Minibinder variants against an avian ADP-ribosyltransferase

The target is NAD(P)(+)--arginine ADP-ribosyltransferase from Neognathae.

Target sequence: MEHLTLGWVLLLGTWTGASAASIKNSQVKEVVMDMAPNSFDDQYHGCVDLMEAELLELNRTEFNNYTPDWRRAAAEWQSRWGHAAHPPALPWDQATAVLAYMMQGNLYHQFNSATLTAGRSRQHYLSSYHYKTLHFLLIRALQTLRRSQLQRCFQVYRGVRGTRYTAQQGQLVRFGHFTSSSLQKNLPSVYGPDTFFSVETCYGAPVLHFTTFPAENKVLIPPFEHFRVTNITRNKGITYIQLRSQGNSSTYNCEFVKEKRCKEPPCAASAQVSTQHTVSTGRSGPTEAPHLWV

Starting minibinder sequence: NEELRRLLEEGIAVAAREVAEWRARGRPRRSEAARERAEENSFAFRQIYDDVAEEGDYELADLAKELVNLLAELMQ

Predicted complex (target, then binder):
């Protein structure tokens, strides 16, 4: 213990000091929070089985947008659970999706950016949103995890670097994309010099076994949750925003399935079920991401 | 960065031995000072993980990840 603590603290102090100086950003974006009206906020009420029937073909068209993060997540999952225990709470494809998202790499950034604006129109979602598989799997993961949790609402924290969010006290807002947070206030992954959120989420779920750092006690928050801004202050250059869950809403529901099953234009709503809605024999939902998606 | 790789590999070896010994003794209650030292080291290596992962150095990122997770056990 003494060797670990003393030697590393000295070395890290030197290296960390240099690294901190080189990482300092000179530019911070200002973003006014709102209800994220252009978000793709589908919850798949009533169409989970139909969406699962479409996953194989969706994934074939999308999988190039997920690498390398998906492959790294699948390898990590195999390393953790390939020999003995599997997490009992999530199917393989849902667990891989959560891990890939929670790695917070290129996929995380591109997916959140795309999701925030994909709902600007139905046509844009259908033709230009290339993360339909990931969006569905993450919603399913939340639904699966929330089914077994004892507590509905959680007090969570998120720090943000590079963006200073603003809002008005009493305002209703949504994030409009999936959001990573933690049950623990004082972790490196919660640190953010520009904005610090304190959030009560009632539609999020703990995902700690499905993240790169399980001890960070991460909670995944969905795009569609509504929050009231209960407090906003600024102290020592950090903007502190307190949010309390106020419910949820979605502009879209089962939008992909409605389009796939439409046989008579105009297709503002699905007019009939087609045989393409039926999964052929031999197809199963994603169980191991590399094999299914290759 | 060869020096960072060596630091991470040495840290993993030390932390893995301490975790193994701690588990073998029945996971005795660790002192507050020992837990705080593990937390400080975990914080610093977690930031190193973020830096090297952003630069695309996945080999160093994997080493940093392993070390952070070992130190998290020592915070118990």
């Amino acid at each position: 213990m003494e060797h670990l603590t003393l030697g590393w603290v000295l070395l890290l102090g030197t290296w960390t000091g240099a690294s901190a100086a080189s990482i300092k950003n000179s530019q911070v974006k200002e973003v006014v929070m709102d209800m994220a009206p252009n978000s793709f906020d589908d919850q798949y009420h009533g169409c989970v089985d139909l969406m699962e029937a479409e996953l194989l073909e969706l994934n074939r068209t999308e999988f190039n947008n997920y690498t390398p993060d998906w492959r790294r997540a699948a390898a990590e999952w195999q390393s953790r659970w390939g020999h003995a225990a599997h997490p009992p709470a999530l199917p393989w494809d849902q667990a891989t999706a959560v891990l890939a998202y929670m790695m917070q790499g290129n996929l995380y950034h591109q997916f959140n950016s795309a999701t925030l604006t994909a709902g600007r129109s139905r046509q844009h979602y259908l033709s230009s949103y290339h993360y339909k598989t990931l969006h569905f799997l993450l919603i399913r993961a939340l639904q699966t995890l929330r089914r077994s949790q004892l507590q509905r609402c959680f007090q969570v924290y998120r720090g943000v670097r590079g963006t200073r969010y603003t809002a008005q006290q009493g305002q209703l807002v949504r994030f409009g994309h999936f959001t990573s947070s933690s049950l623990q206030k004082n972790l490196p992954s919660v640190y953010g010099p520009d904005t610090f959120f304190s959030v009560e989420t009632c539609y999020g779920a703990p995902v700690l076994h499905f993240t790169t750092f399980p001890a960070e006690n991460k909670v995944l928050i969905p795009p569609f949750e509504h929050f009231r801004v209960t407090n906003i202050t600024r102290n020592k250059g950090i903007t502190y925003i307190q949010l309390r869950s106020q419910g949820n809403s979605s502009t879209y529901n089962c939008e992909f399935v409605k389009e796939k099953r439409c046989k008579e234009p105009p297709c503002a709503a699905s007019a009939q079920v087609s045989t393409q809605h039926t999964v052929s024999t031999g197809r199963s939902g994603p169980t191991e991401a590399p094999h299914l998606w290759v | 960065n060869e020096e960072l790789r060596r630091l991470l590999e040495e840290g993993i070896a030390v932390a893995a031995r301490e975790v193994a010994e701690w588990r073998a003794r029945g996971r005795p209650r660790r002192s507050e000072a020992a837990r705080e030292r593990a937390e400080e080291n975990s914080f610093a290596f977690r930031q190193i993980y973020d830096d090297v992962a952003e630069e695309g150095d996945y080999e160093l990122a994997d080493l940093a990840k392993e070390l952070v997770n070992l130190l998290a056990e020592l915070m118990q």

All structures and binding effects here are computed rather than measured, and would need confirming by experiment.

Design 1. K65->Q, in helix 3 of the binder, is predicted to be strongly deleterious relative to the starting design. K65 forms a salt bridge with target E76 and lies against target T212 and F213. With glutamine, the binder has no reliable placement, so the new contacts cannot be read. Glutamine is shorter and uncharged, which suggests that the positive charge, the reach or both matter here. The starting design remains the best design so far.

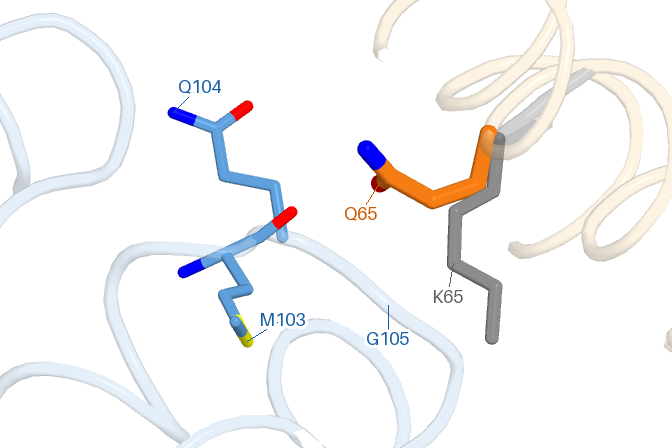
K65->Q near target M103, Q104 and G105, with the old binder laid onto the new pose (old side chain gray, new one orange, target residues blue). Dashes in these pictures mark polar contacts in a single prediction; some don't hold up in repeat predictions, and the text doesn't count them.

Design 2. Together, R37->A and F43->Y in helix 2 are expected to help. A37 gives up the arginine's hydrogen bond to target T5 but still touches it, while Y43 keeps the ring contact with target P188 and adds target Y191. The binder also shifts: its Y49 meets target M103 and hydrogen-bonds to that backbone, its E54 reaches target H109, and its R46 leaves target P188. The benefit may come from this reseating, and neither mutation can be credited alone. Both are carried forward.

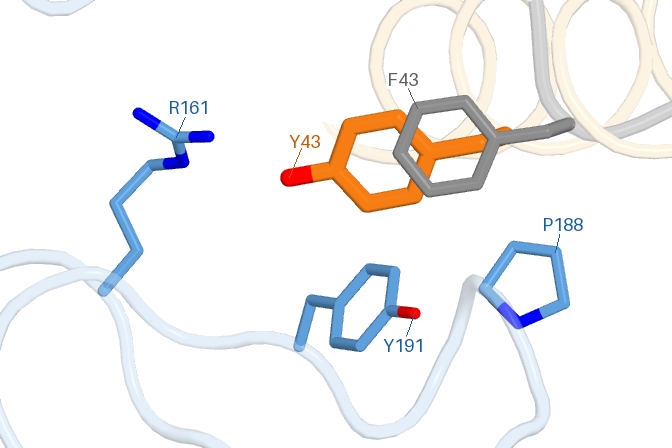
F43->Y with target R161, P188 and Y191.

Design 3. Pairing E18->Q in helix 1 with E40->K in helix 2 is predicted to be neutral. Binder E18 rests against target L4, whereas Q18 only grazes target M1 and L4. Binder position 40 has no lasting contact with either charge, which may be why the reversal is tolerated. Neither mutation is kept.

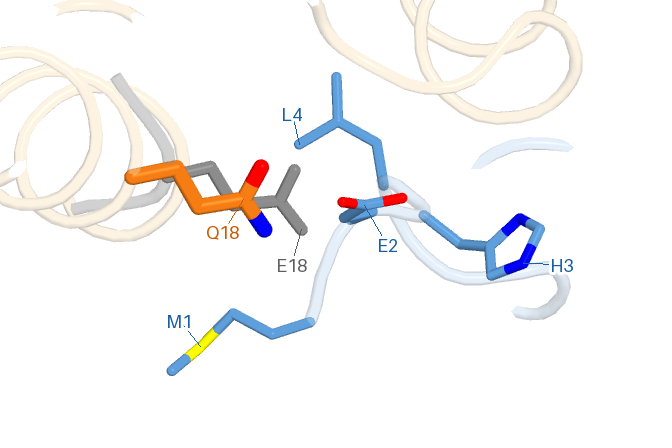
E18->Q beside target M1, E2, H3 and L4.

Design 4. Y43->W is expected to make little difference. The tryptophan stays on target P188, adds a hydrogen bond to its backbone, and trades target Y191 for S189. The gains and the loss may roughly cancel, so either aromatic ring seems to suit this target loop. The binder keeps Y43.

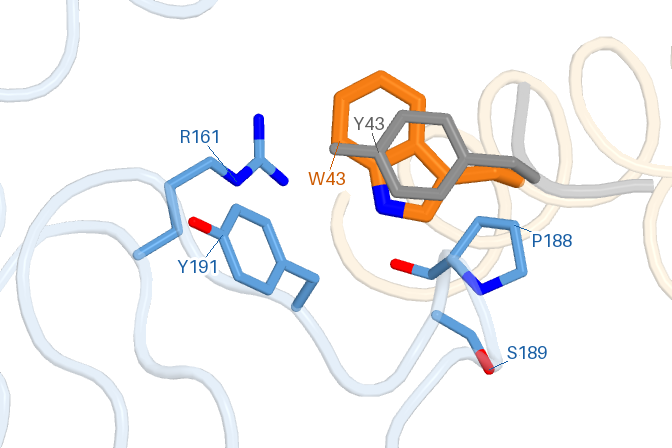
Y43->W among target R161, P188, S189 and Y191.

Design 5. The helix 2 mutation E54->K is predicted to be beneficial. Both side chains lie against target H109, so the contacts do not explain the improvement. A positive charge may fit the local electrostatics better than a negative one, though no new salt bridge appears. K54 joins A37 and Y43 in the best design so far.

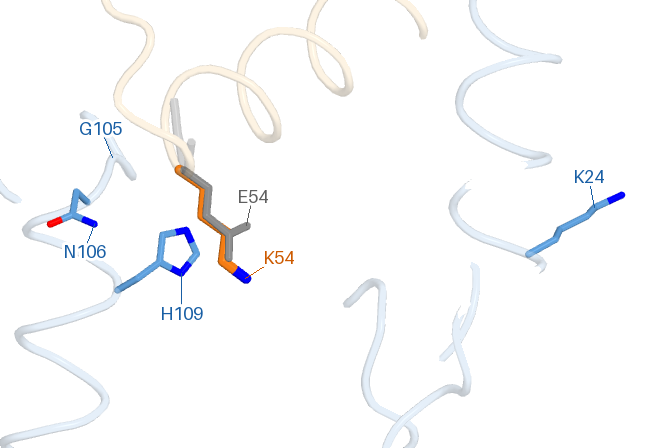
E54->K with target K24, G105, N106 and H109.

Design 6. Combining Y43->I in helix 2 with D62->W in helix 3 is expected to hurt badly. Beforehand, Y43 sits on target P188 and D62 forms a salt bridge with target R72; afterward, the model cannot place the binder with confidence. One mutation takes an aromatic ring away from a proline, and the other replaces a small acid with a bulky, uncharged ring. Either could be responsible, and this design cannot separate them. Both are dropped.

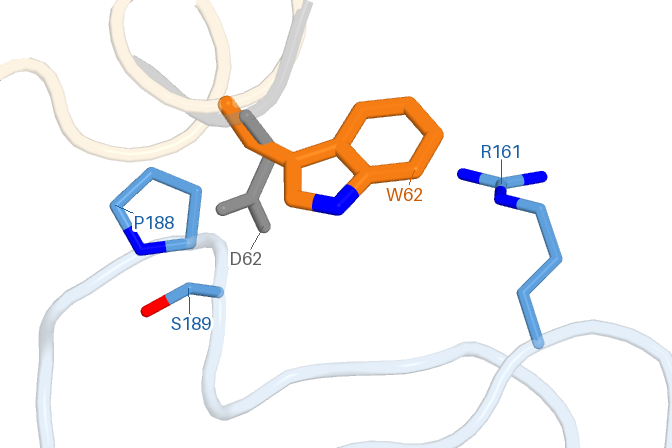
D62->W with target R161, P188 and S189, the old binder overlaid on the new pose.

Design 7. For N41->L in helix 2, the predicted effect is neutral. Leucine touches target W8 and L12 just as asparagine does. Elsewhere, binder A15 gains target W8 and binder Y43 moves from target P188 to V190 and Y191, while binder E39 and R46 lose target P188 and S189, respectively. A greasier side chain looks suited to this hydrophobic target helix, but the contacts seem only to be redistributed. N41 stays.

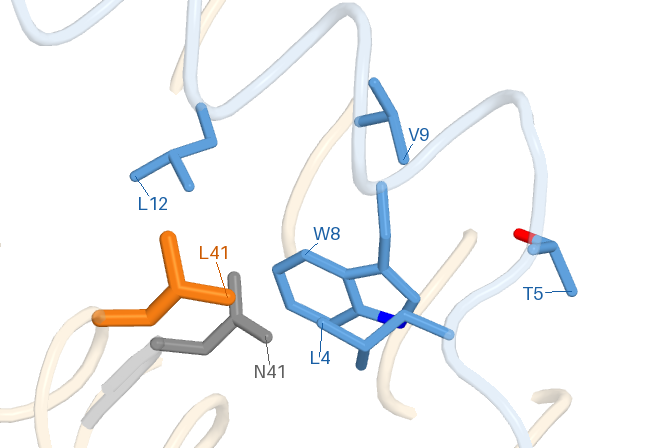
N41->L facing target L4, T5, W8, V9 and L12.

Design 8. A44->G, also in helix 2, is expected neither to help nor to hurt. Removing the methyl group ends the steady contact with target L12, while binder Y49 picks up target T212. That small hydrophobic contact appears dispensable, even with glycine's lower preference for helices. The mutation is not carried forward.

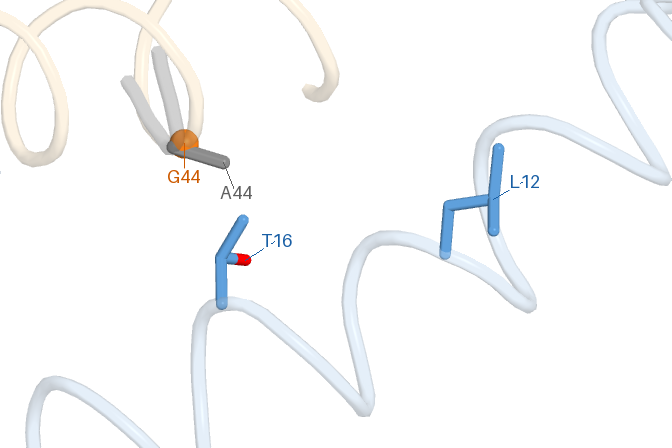
A44->G near target L12 and T16.

Design 9. V68->S in helix 3 is predicted to be highly deleterious. Valine packs against the ring of target F213, which serine hardly reaches. Binder N41 and Y58 gain hydrogen bonds to the backbones of target T5 and N106, respectively, and binder R46 loses target S189. The likely cost is placing a small polar group where a nonpolar one covers an aromatic surface, and the new hydrogen bonds apparently do not make up for it. V68 is retained.

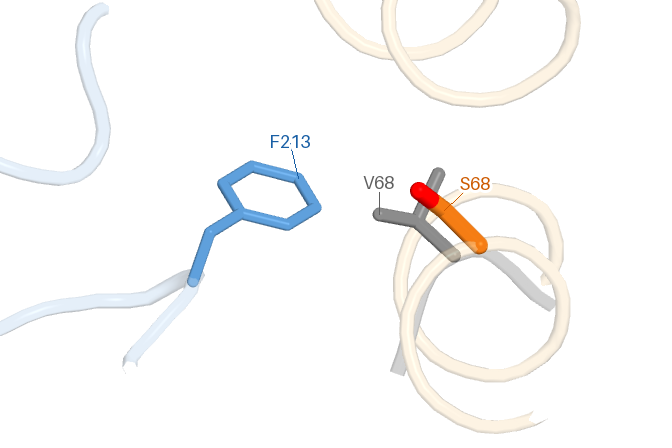
V68->S with target F213.

Design 10. With A37->M in helix 2, no appreciable change in binding is expected. Alanine only brushes target T5, and the longer methionine only brushes target G7. Binder Y49 gains target T212 as binder L7 loses target W15. The extra length seems to find no pocket to fill, and A37 stays.

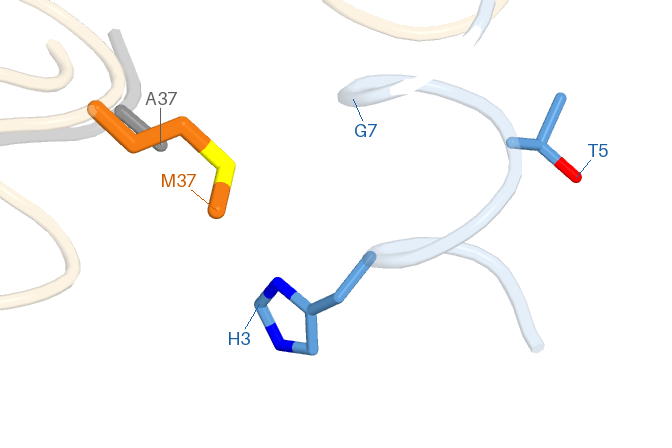
A37->M near target H3, T5 and G7.

Design 11. The helix 1 mutation L7->V is predicted to be neutral. Leucine contacts target W8 and W15, and valine contacts target L12 and W15. The smaller side chain still meets the same hydrophobic face of the target helix, which plausibly accounts for the tolerance. The best design so far keeps L7.

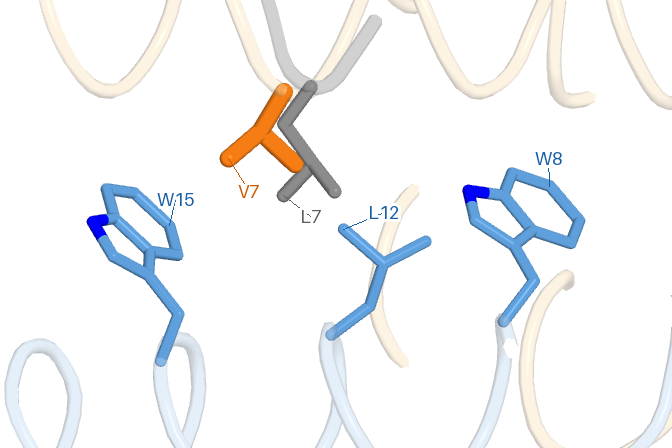
L7->V alongside target W8, L12 and W15.

Design 12. Y58->W and N69->H, both in helix 3, are expected to leave binding about the same. Binder Y58 lies against target P68, D69 and R72 and hydrogen-bonds to that aspartate. W58 loses the bond and the proline contact but reaches target M103 and G105. Binder H69 preserves the asparagine's hydrogen bond to the target T212 backbone and adds target F213, while binder R46 loses target S189. These exchanges may offset one another, and neither mutation is kept.

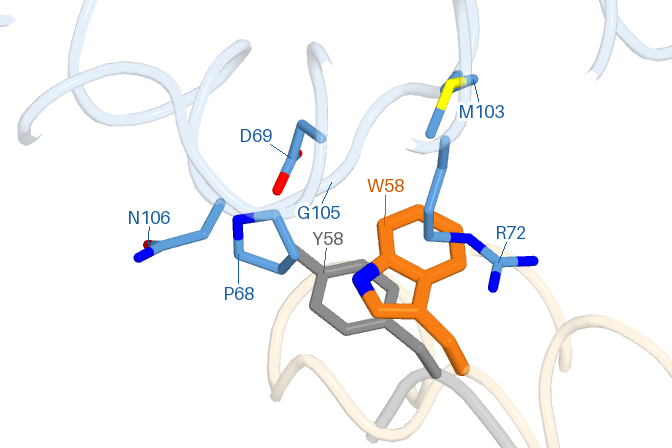
Y58->W among target P68, D69, R72, M103, G105 and N106.

Design 13. D62->L in helix 3 is expected to hurt severely. Leucine cannot form the aspartate's salt bridge with target R72, and no dependable binding pose emerges. This single mutation shows that replacing D62 can be enough to cause a loss like that in design 6. The missing charge pair is the likely common cause, and the effect of Y43->I alone remains unknown. D62 stays.

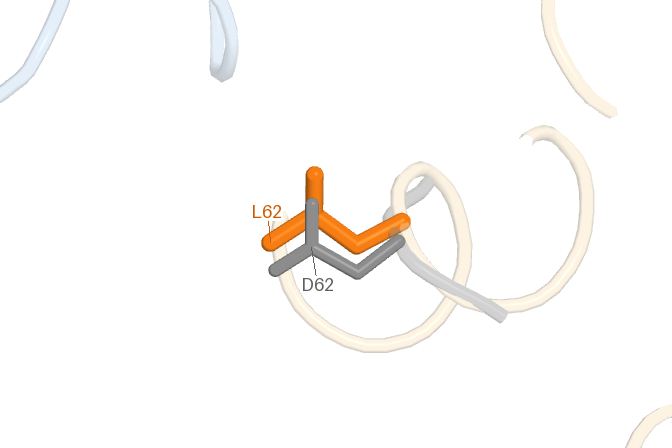
D62->L, with the old binder laid onto the new pose and no target residues drawn.

Design 14. N41->F is predicted to have a neutral effect. The ring touches target W8 and L12, the same partners that asparagine has. Since asparagine, leucine and phenylalanine all fare alike, this helix 2 position appears to gain little from added size or hydrophobicity. The binder keeps N41.

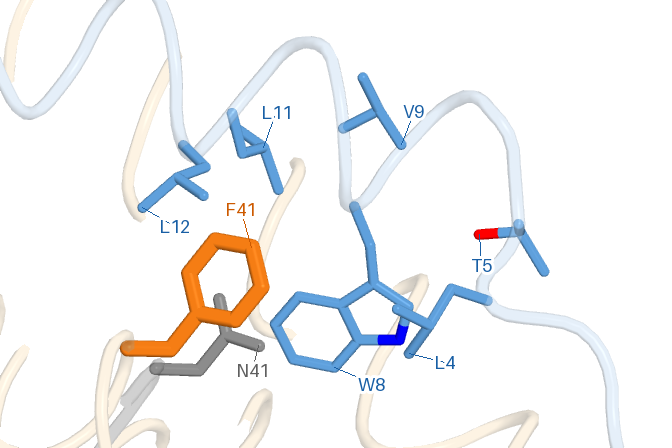
N41->F facing target L4, T5, W8, V9, L11 and L12.

Design 15. The combination of L7->F in helix 1 and K54->F in helix 2 is predicted to be deleterious. F7 touches target L12 in place of W8 and W15, F54 remains against target H109, and binder N41 gains target V9. The ring at position 7 may fit poorly between the target's tryptophans, or the positive charge at position 54 may be missed. The two effects cannot be separated, and both mutations are dropped.

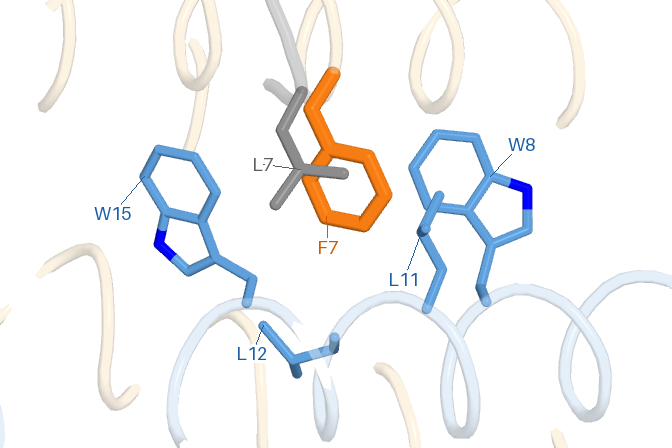
L7->F alongside target W8, L11, L12 and W15.

Design 16. E39->F in helix 2 is expected to help. Glutamate touches only target P188, whereas phenylalanine covers both target L187 and P188. Binder S42 and M75 also come into contact with that proline, and binder Y43 regains target Y191. An aromatic ring is a better chemical match than a carboxylate for leucine and proline, and it probably helps the binder close around this loop. This becomes the best design so far.

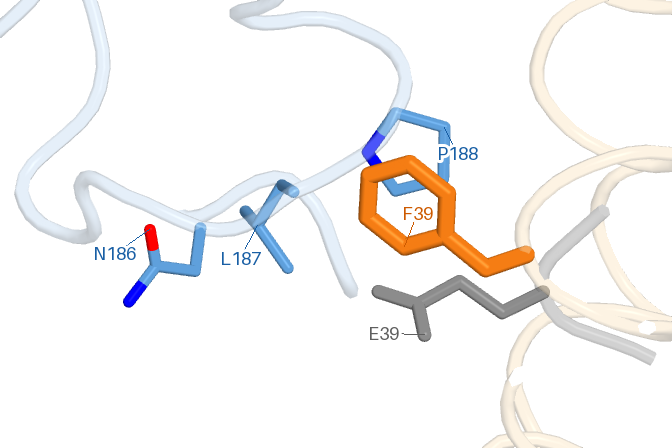
E39->F with target N186, L187 and P188.

Design 17. K65->R in helix 3 is predicted to be neutral. Arginine lies against target T212 and F213 as lysine does, and binder I48 gains target W15. Taken with the glutamine in design 1, this suggests that the position needs a long, positively charged side chain. Neither residue forms a salt bridge with target E76 here, so that particular pair may not be the whole explanation. K65 is retained.

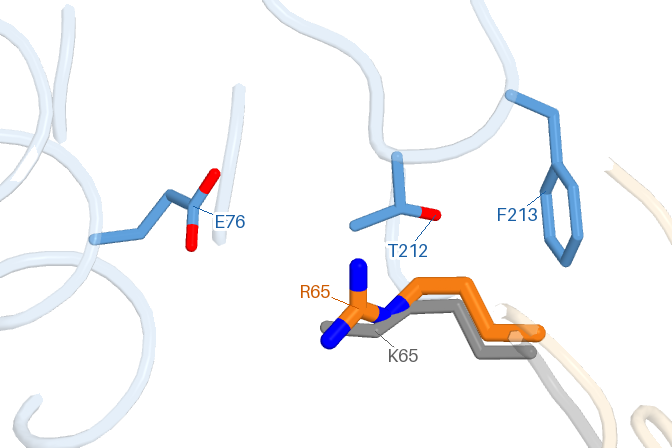
K65->R with target E76, T212 and F213.

The best design overall is design 16, which carries R37->A, E39->F, F43->Y and E54->K. It is predicted to bind far better than the starting design, and its interface is modelled with confidence.

Final sequence: NEELRRLLEEGIAVAAREVAEWRARGRPRRSEAAREAAFENSYAFRQIYDDVAKEGDYELADLAKELVNLLAELMQ

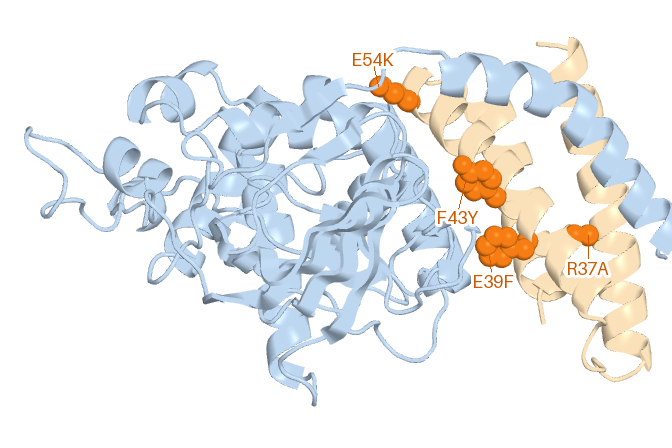
The whole final complex, with the target pale blue, the binder pale orange and the side chains that differ from the start as orange spheres.

Against this target, the predictions favor three anchors on binder helix 3: an aspartate at 62 to pair with target R72, a long positive side chain at 65 along target T212 and F213, and a nonpolar residue such as valine at 68 against target F213. Binder R46 and Y49 also surround target F213, and the final model has salt bridges from binder R46 to target E216 and from binder D51 to target R161, but no mutation tests those binder residues.

On binder helix 2, the predictions favor aromatic rings around target P188, with phenylalanine at 39 and tyrosine or tryptophan at 43. The case for position 39 is firmer, because the tyrosine arrives together with R37->A. Lysine is preferred to glutamate at binder position 54, beside target H109. Binder positions 7, 18, 37, 41 and 44 face the target's N-terminal stretch and tolerate several substitutions, with no predicted gain from more hydrophobic bulk at 37 or 41.

The changes to avoid in the binder are hydrophobic replacements for D62, a shorter uncharged residue at 65, a small polar residue at 68, and phenylalanines at 7 and 54 together.